# Nanobody edits at a mixed polar and nonpolar site on a bacterial 4Fe-4S ferredoxin

The site studied on this bacterial 4Fe-4S ferredoxin posed a problem of mixed chemistry. Charged side chains and exposed backbone lay among nonpolar residues, and covering such a surface risks stripping water from polar groups without giving them new partners. The binder was a 116-residue nanobody. Nothing was tested at the bench: all structures and binding effects were model predictions.

Target sequence: MSNCLQTPGVVKPVIDRDRCDGKADCVDVCPYNVFELGIMPPEQRTGLGFMTHVRGALNGWKQSFAVRAEACRACGLCVSACPEKAIRLQRD

Starting nanobody: QVQLVESGGGLVRTGGSLRLSCAASGSIFGAYQRKWYRQAPGLQREWIATIARKGKVYYASSVEGRFTGSRENEETVYLYLNNLEPEDTAVYYCEVGTYTPYLQYWGQGTQVTVSS

Predicted complex (target, then binder):
Amino acid sequence: MSNCLQTPGVVKPVIDRDRCDGKADCVDVCPYNVFELGIMPPEQRTGLGFMTHVRGALNGWKQSFAVRAEACRACGLCVSACPEKAIRLQRD
Amino acid sequence: QVQLVESGGGLVRTGGSLRLSCAASGSIFGAYQRKWYRQAPGLQREWIATIARKGKVYYASSVEGRFTGSRENEETVYLYLNNLEPEDTAVYYCEVGTYTPYLQYWGQGTQVTVSS
Repeated sequence: MSNCLQTPGVVKPVIDRDRCDGKADCVDVCPYNVFELGIMPPEQRTGLGFMTHVRGALNGWKQSFAVRAEACRACGLCVSACPEKAIRLQRD
Repeated sequence: QVQLVESGGGLVRTGGSLRLSCAASGSIFGAYQRKWYRQAPGLQREWIATIARKGKVYYASSVEGRFTGSRENEETVYLYLNNLEPEDTAVYYCEVGTYTPYLQYWGQGTQVTVSS
């Protein structure tokens, strides 16, 4: 899982908002700095599970965001490092 | 403001070993990840290892099995370079990034030269 593609942007991370709780492990490990922590906007909070709302209220709706997804080289580290298993890699 | 200082580079023969250090100071509080990169002349900077906040170390495939990262404390990490080859010749850089917003800090680098 430590091999990255040579071409960026072919595969991008998708983050499950019901699983992510902003632990920043993906920010730590990504060699191409795809992720930042941020606050989930209120309009994105609807439709999420009850426990997601509880966690959001407790931690200030902190989440990880793939703000530089075009730099992703499908290294796989974010997937393996996330303790909540909130991230998958998806082509296109 | 964060300052990073790499040290421990030098000239070694093929098969040799070195220990690199990265010491952080300034306005970073608590443990942060530390990343090691290297750059040979004329090439792009290459990621080689990440020492995560909690101590787990991730490696690029090009160095896995030969390089070992470790954390001494919140300020200082090491990278042990073993079984060095001429292709490992590069300036080695240490990096730390903040989380919100992402701000990236680099050291000045330490030269590793591996002779045949």

Residues were numbered sequentially along each chain, without an antibody numbering scheme. Edits always refer to the binder, and each round was compared with the parent, the best design up to that point.

## Round 1

T100M with Q104Y was predicted to be tolerated, with no clear gain, and the parent was kept. In CDR3, Thr100 had hydrogen-bonded to the backbone of target Leu37, whereas methionine packed along Leu37, Gly38 and Ile39. Tyr104 turned a marginal contact with target Asn33 into packing and a hydrogen bond, and binder Glu95 also bonded to that asparagine. These gains may have merely offset the lost bond.

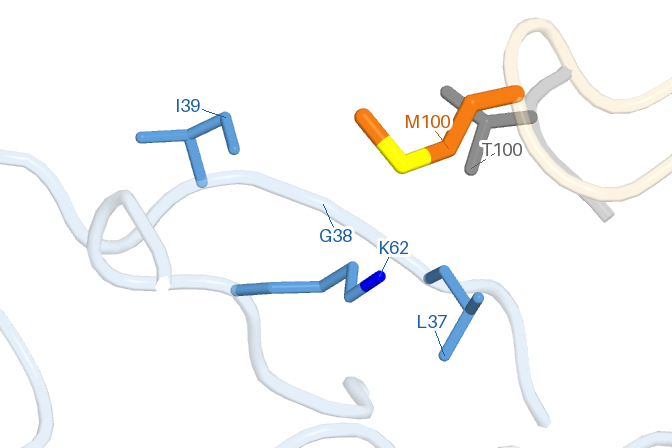
T100M beside target Leu37, Gly38, Ile39 and Lys62, with the old side chain gray, the new one orange and target residues blue. The close-ups each come from a single predicted structure, whose polar contacts are dashed; a bond that most other predictions lack is treated as absent in the text.

## Round 2

The Y59P, Y99L variant was expected to be a weaker binder and was dropped. It had no reliable pose. In CDR3, Tyr99 had packed against target Ala24, Val27, Asp28 and Leu37, hydrogen-bonding to Asp28 and pairing backbones with Leu37. Leucine lacks its hydroxyl, while proline in CDR2 lacks the amide hydrogen that Tyr59 may have used in its backbone bond to target Ser2.

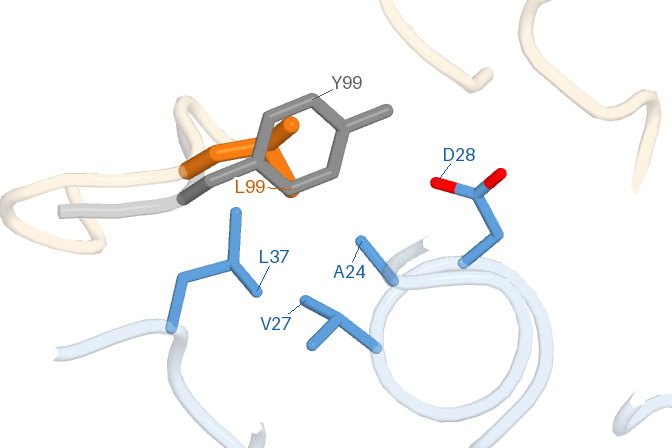
Y99L with target Ala24, Val27, Asp28 and Leu37.

## Round 3

Two CDR2 edits, R53Y and Y59R, were predicted to be severely damaging. Arg53 had donated a hydrogen bond to the backbone of target Lys23, which tyrosine might not reproduce. The variant could not be placed with confidence, leaving the cause uncertain.

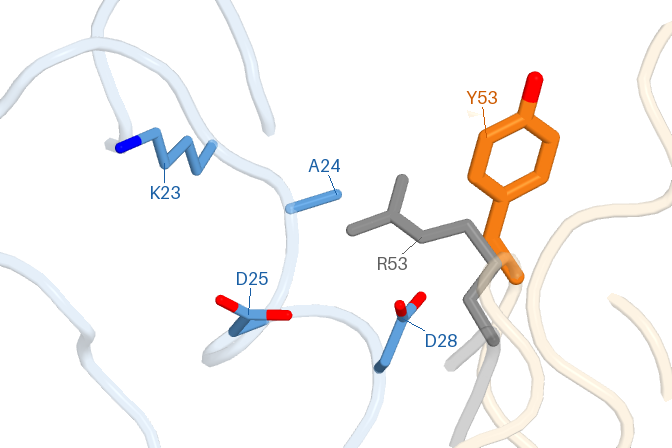
R53Y with target Lys23, Ala24, Asp25 and Asp28.

## Round 4

Y102L with Q104Y was predicted to be advantageous, and this design became the parent. Leu102 gave up the tyrosine's hydrogen bond to target Asn33, still packed against Asn33, Glu36 and Arg68, and added a backbone bond to Glu36. Binder Tyr104 and Glu95 both engaged Asn33. Framework Tyr37 gained packing on target Pro31, while binder Tyr58 left target Ala81. The smaller leucine may have let CDR3 settle closer, although its effect was not isolated.

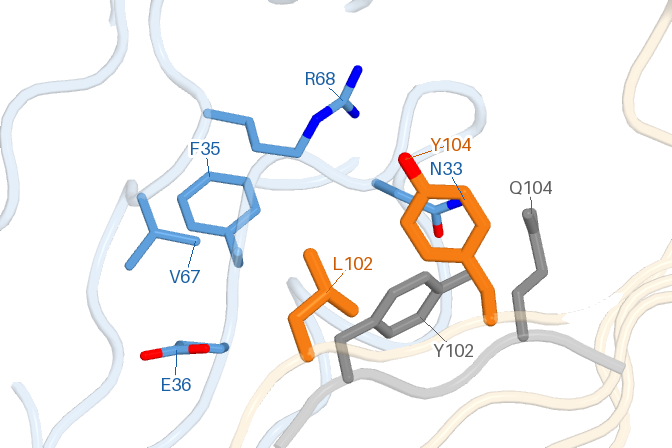
Y102L and Q104Y with target Asn33, Phe35, Glu36, Val67 and Arg68.

## Round 5

Combining K35H, Y58R and L102I gave what was expected to be a much weaker binder, with no dependable pose. Binder Lys35 had bonded to the target's Asn33 and the backbone of Val27 and Cys30, a span probably too long for histidine. Binder Tyr58 had bonded to target Asp25 and covered Asp28 and Val29. The branching of Ile102 might also have disturbed the backbone bond to target Glu36.

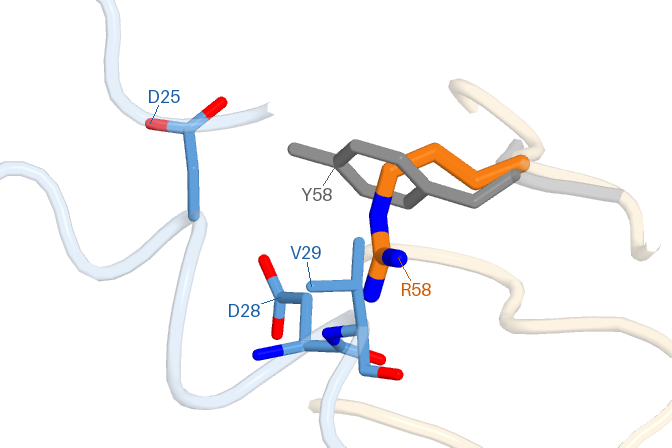
Y58R, laid onto the parent's pose, with target Asp25, Asp28 and Val29.

## Round 6

Y58K, Y99E and P101L were together predicted to be highly damaging, and no convincing complex emerged. Both tyrosines that contacted target Asp28 were removed, and Glu99 would have brought negative charge toward that carboxylate. Binder Pro101 had only grazed target Glu36 but may have shaped the loop.

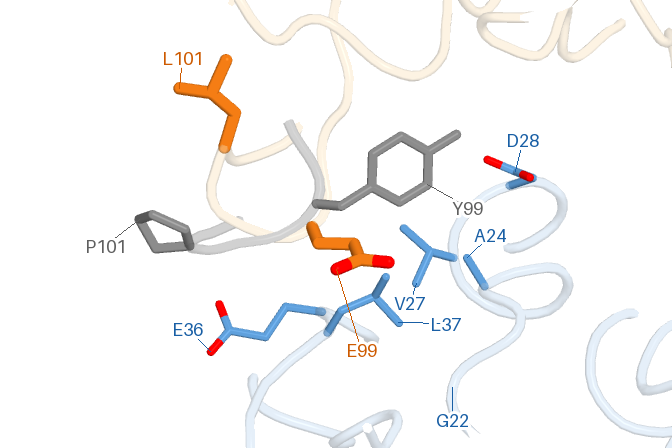
Y99E and P101L, laid onto the parent's pose, with target Ala24, Val27, Asp28, Glu36 and Leu37.

## Round 7

With T100G and Y104D, the nanobody was expected to be a far weaker binder. Glycine removed the side chain that bonded to and packed on target Leu37, and aspartate removed the ring lying against target Asn33. The pose was unresolved, so a looser, less well packed CDR3 remained only a possible explanation.

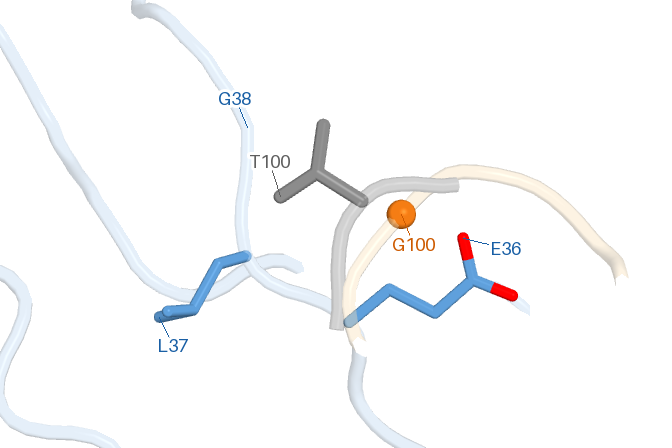
T100G with target Glu36, Leu37 and Gly38.

## Round 8

Y99R with L102Y was predicted to be tolerated but did not displace the parent. Arg99 replaced the tyrosine's broad contacts with a salt bridge to target Asp28, and Tyr102 packed on target Glu36 and bonded to the Leu37 backbone. The pose shifted, costing binder Lys35 and Thr50 contacts around target Val27 and Asp28. Charge pairing may have compensated for the lost packing.

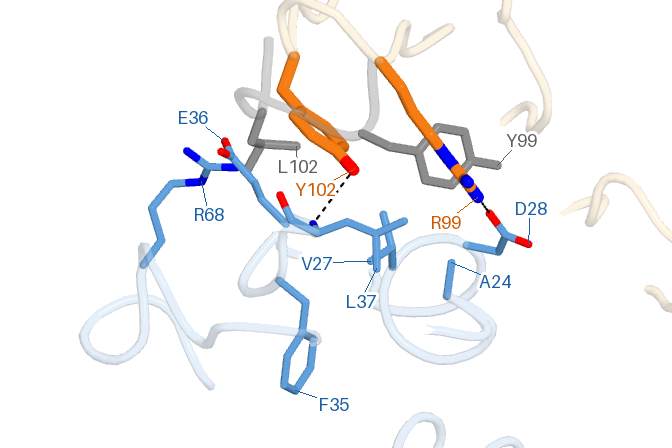
Y99R and L102Y with target Ala24, Val27, Asp28, Glu36, Leu37 and Arg68.

## Round 9

The pair T100I and L102Y was predicted to be damaging. Ile100 still packed on target Leu37 but had no hydroxyl for its backbone, and Tyr102 lost the leucine's packing on target Asn33 and backbone bond to Glu36. Binder Tyr99 also lost its backbone pairing with Leu37, suggesting that CDR3 sat less well along this target strand.

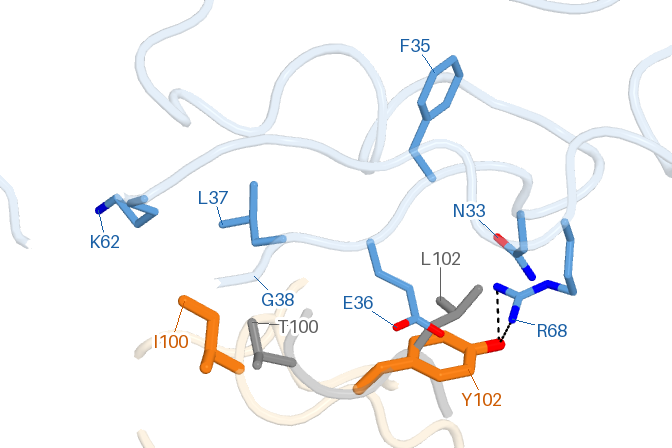
L102Y and T100I with target Asn33, Glu36, Leu37 and Arg68.

## Round 10

Although both preserved charge, K35R and R53K were expected to yield a much weaker binder. No trustworthy pose was found. Binder Arg53 had scarcely touched target Leu37, so suspicion fell on position 35, where a broad guanidinium might not fit among the target carbonyls that accepted lysine's compact ammonium group.

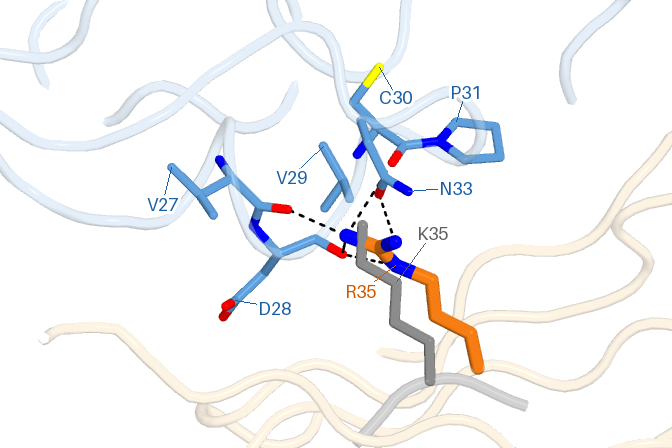
K35R with target Val27, Asp28, Cys30, Pro31 and Asn33.

## Round 11

T50N and K56R, both in CDR2, were predicted to be damaging. Asn50 kept the threonine's bond to the target Asp28 backbone and added one to Val29, but Arg56 lost the lysine's faint contact with target Asp25. Binder Lys35 lost contacts with target Val27 and Asp28, and binder Tyr58 its bond to Asp25. The added bond apparently did not repay these neighbouring losses.

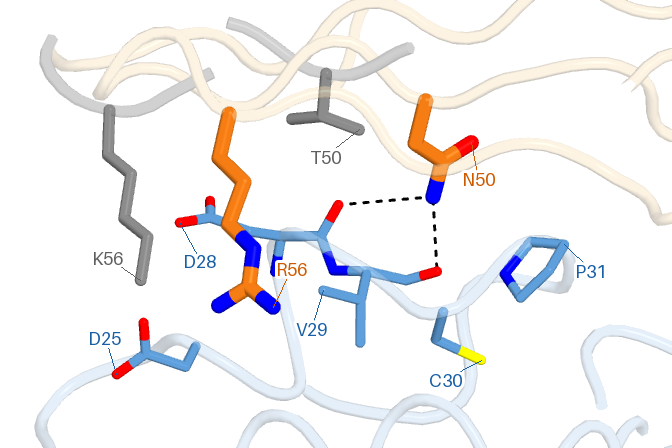
T50N and K56R with target Asp25, Asp28 and Val29.

## Round 12

The Q33R, A52G variant was expected to be a stronger binder and was carried forward. In CDR1, Gln33 had only brushed target Val27 and Asp28, whereas arginine packed on both and hydrogen-bonded to target Asn33. A long, cationic donor plausibly suited this acidic patch. Gly52 in CDR2, like the alanine before it, hardly contacted Asp28, and its contribution could not be separated.

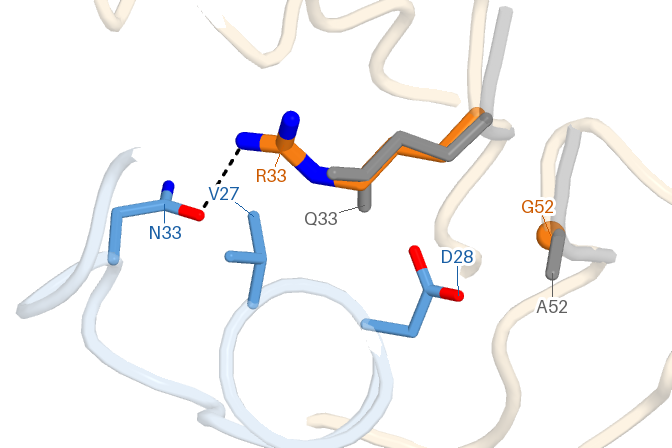
Q33R and A52G with target Val27, Asp28 and Asn33.

## Round 13

T100W with Y104D was predicted to be damaging. Trp100 spread over target Leu37, Gly38 and Ile39 but lost the threonine's backbone bond. Tyr104 had packed on target Asn33 and bonded to Arg68, while aspartate offered only a salt bridge to Arg68. That ion pair may have been a poor exchange for the ring.

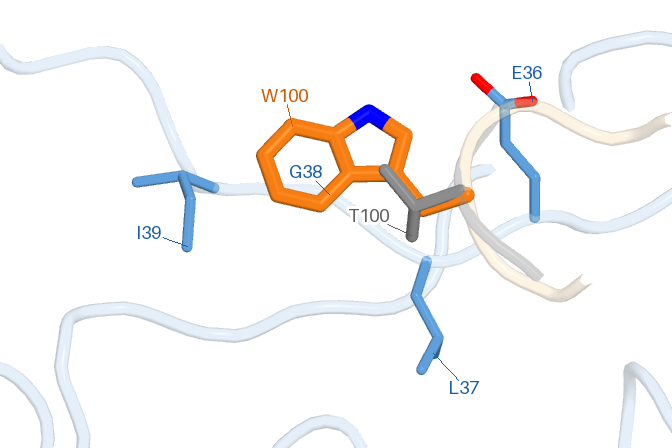
T100W with target Glu36, Leu37, Gly38 and Ile39.

## Round 14

A much weaker binder was expected from K56R and Y104S. Arg56 preserved the salt bridge that Lys56 now made with target Asp25. Ser104, however, barely reached target Asn33 and lost the bond to Arg68, making the missing tyrosine the likelier cause.

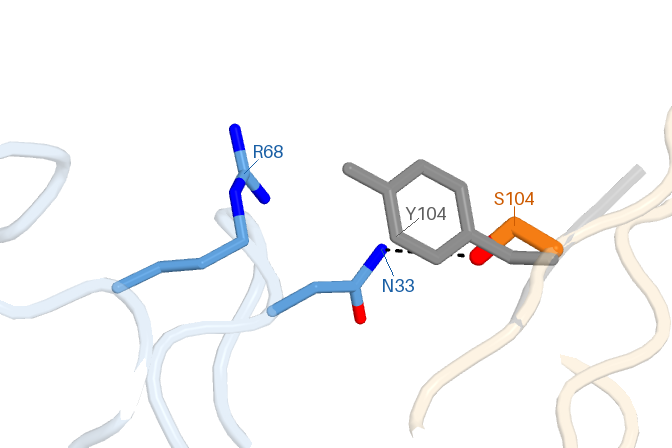
Y104S with target Asn33 and Arg68.

## Round 15

R53Y and Y104R were jointly predicted to be damaging. Tyr53 lost the arginine's slight contacts with target Ala24 and Leu37. Arg104 still packed on target Asn33 but placed positive charge near target Arg68, on which binder Leu102 no longer packed. Repulsion probably contributed.

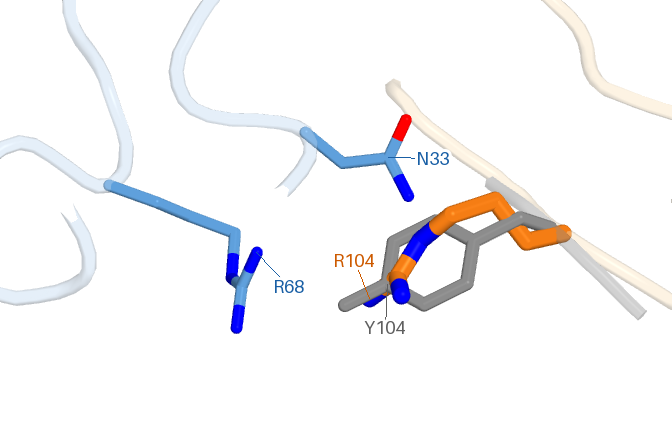
Y104R with target Asn33 and Arg68.

## Round 16

The triple edit E95Y, Y99L and P101A was predicted to be severely damaging and left the pose undetermined. It removed the glutamate that bonded to target Asn33, the tyrosine that bonded to target Asp28, and a proline that may have stiffened CDR3. As in round 2, Leu99 was not tested alone.

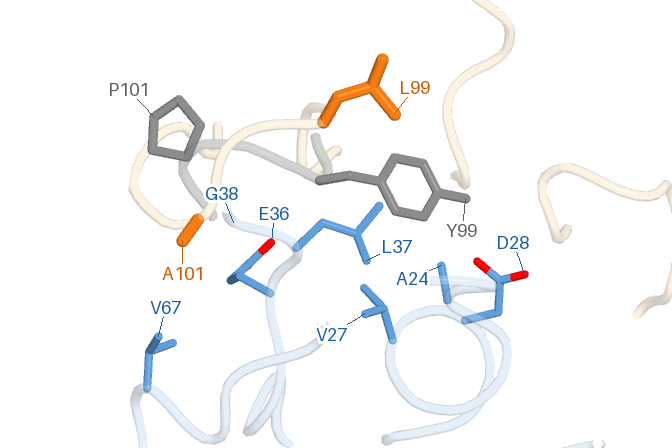
Y99L and P101A with target Ala24, Val27, Asp28, Glu36 and Leu37.

## Round 17

F29S, R34M and T100M gave what was expected to be a stronger binder, which became the parent. Met100 traded the threonine's hydrogen bond for packing that extended from target Leu37 to Gly38. CDR1 positions 29 and 34 made no stable target contact before or after, while binder Arg33 and Leu102 lost packing on target Val27 and Arg68, respectively. The contacts did not clearly explain the gain, and T100M had brought none alongside Q104Y in round 1.

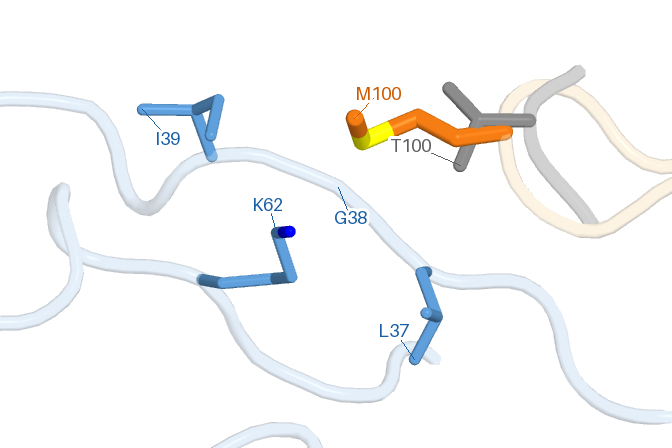
T100M with target Leu37, Gly38, Ile39 and Lys62.

## Round 18

R53F with M100V was predicted to be damaging. Val100 reached target Leu37 but not Gly38, and Phe53 only grazed target Ala24, where arginine had skimmed a wider patch. Binder Arg33 and Leu102 regained packing, but binder Lys35 lost its packing on target Asp28. The shorter valine or the lost positive charge may have been responsible.

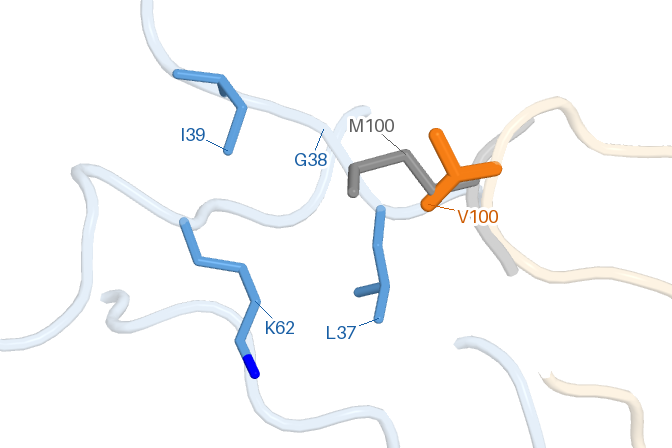
M100V with target Leu37, Gly38, Ile39 and Lys62.

## Round 19

R53Y, M100Y and L102Y were expected to make a far weaker binder. Tyr53 had no lasting target contact. Tyr100 extended to target Ile39, but Tyr102, though touching target Arg68, lost the backbone bond to Glu36 and packing on Asn33. Binder Gln44, Tyr58 and Tyr104 lost contacts with target Arg73, Asp28 and Asn33, respectively, suggesting that the added bulk unsettled the wider interface.

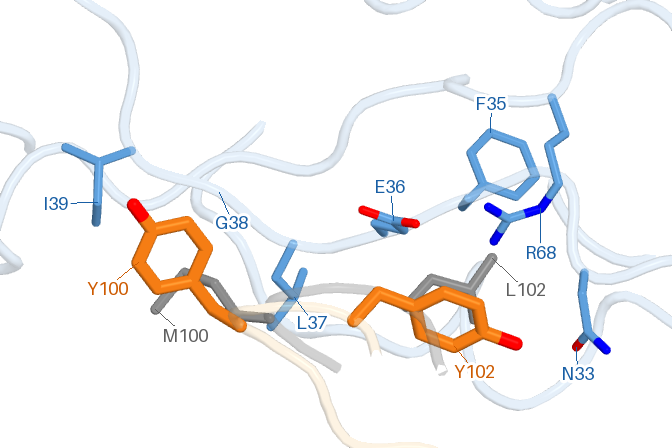
L102Y and M100Y with target Asn33, Glu36, Leu37, Gly38, Ile39 and Arg68.

## What the predictions favored

The best design came from round 17 and carried F29S, Q33R, R34M, A52G, T100M, Y102L and Q104Y. It was expected to be a far stronger binder than the starting nanobody, with a confidently modelled interface.

Final nanobody: QVQLVESGGGLVRTGGSLRLSCAASGSISGAYRMKWYRQAPGLQREWIATIGRKGKVYYASSVEGRFTGSRENEETVYLYLNNLEPEDTAVYYCEVGTYMPLLYYWGQGTQVTVSS

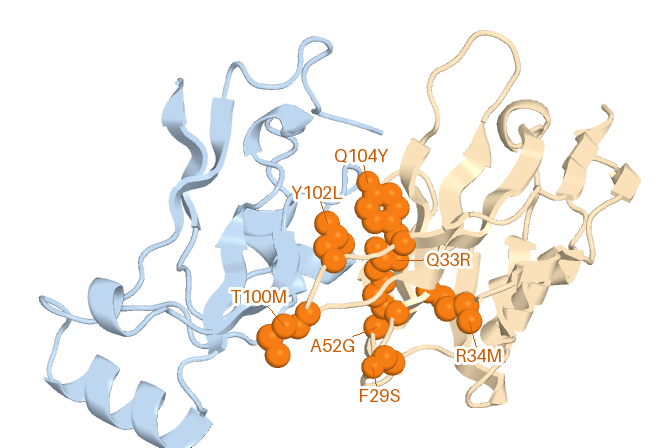
The final complex, with the target pale blue, the binder pale orange and side chains differing from the start as orange spheres.

At the target's acidic Asp25 and Asp28, the predictions favored hydrogen-bond donors that also pack: binder Lys35, Thr50, Tyr58 and Tyr99, with Lys56 supplying a salt bridge. Arginine was a tolerated alternative at binder position 99, with Tyr102 and a shifted pose. Target Asn33 was served by bonds from binder Arg33, Lys35 and Glu95 and by the Tyr104 ring. Framework Tyr37 and Trp47 covered target Pro31.

Along the target strand from Glu36 to Gly38, the preferred design used flexible, nonpolar Met100 and compact Leu102, with backbone bonds from binder positions 99 and 102.

Since edits always came in groups, the warnings were provisional. The predictions disfavored replacing binder Lys35, Arg53 or Tyr58, placing leucine or glutamate at 99, using glycine, valine, isoleucine or large aromatics at 100, and exchanging Tyr104 for a small or charged residue. An added contact was generally not worth the loss of neighbouring hydrogen bonds.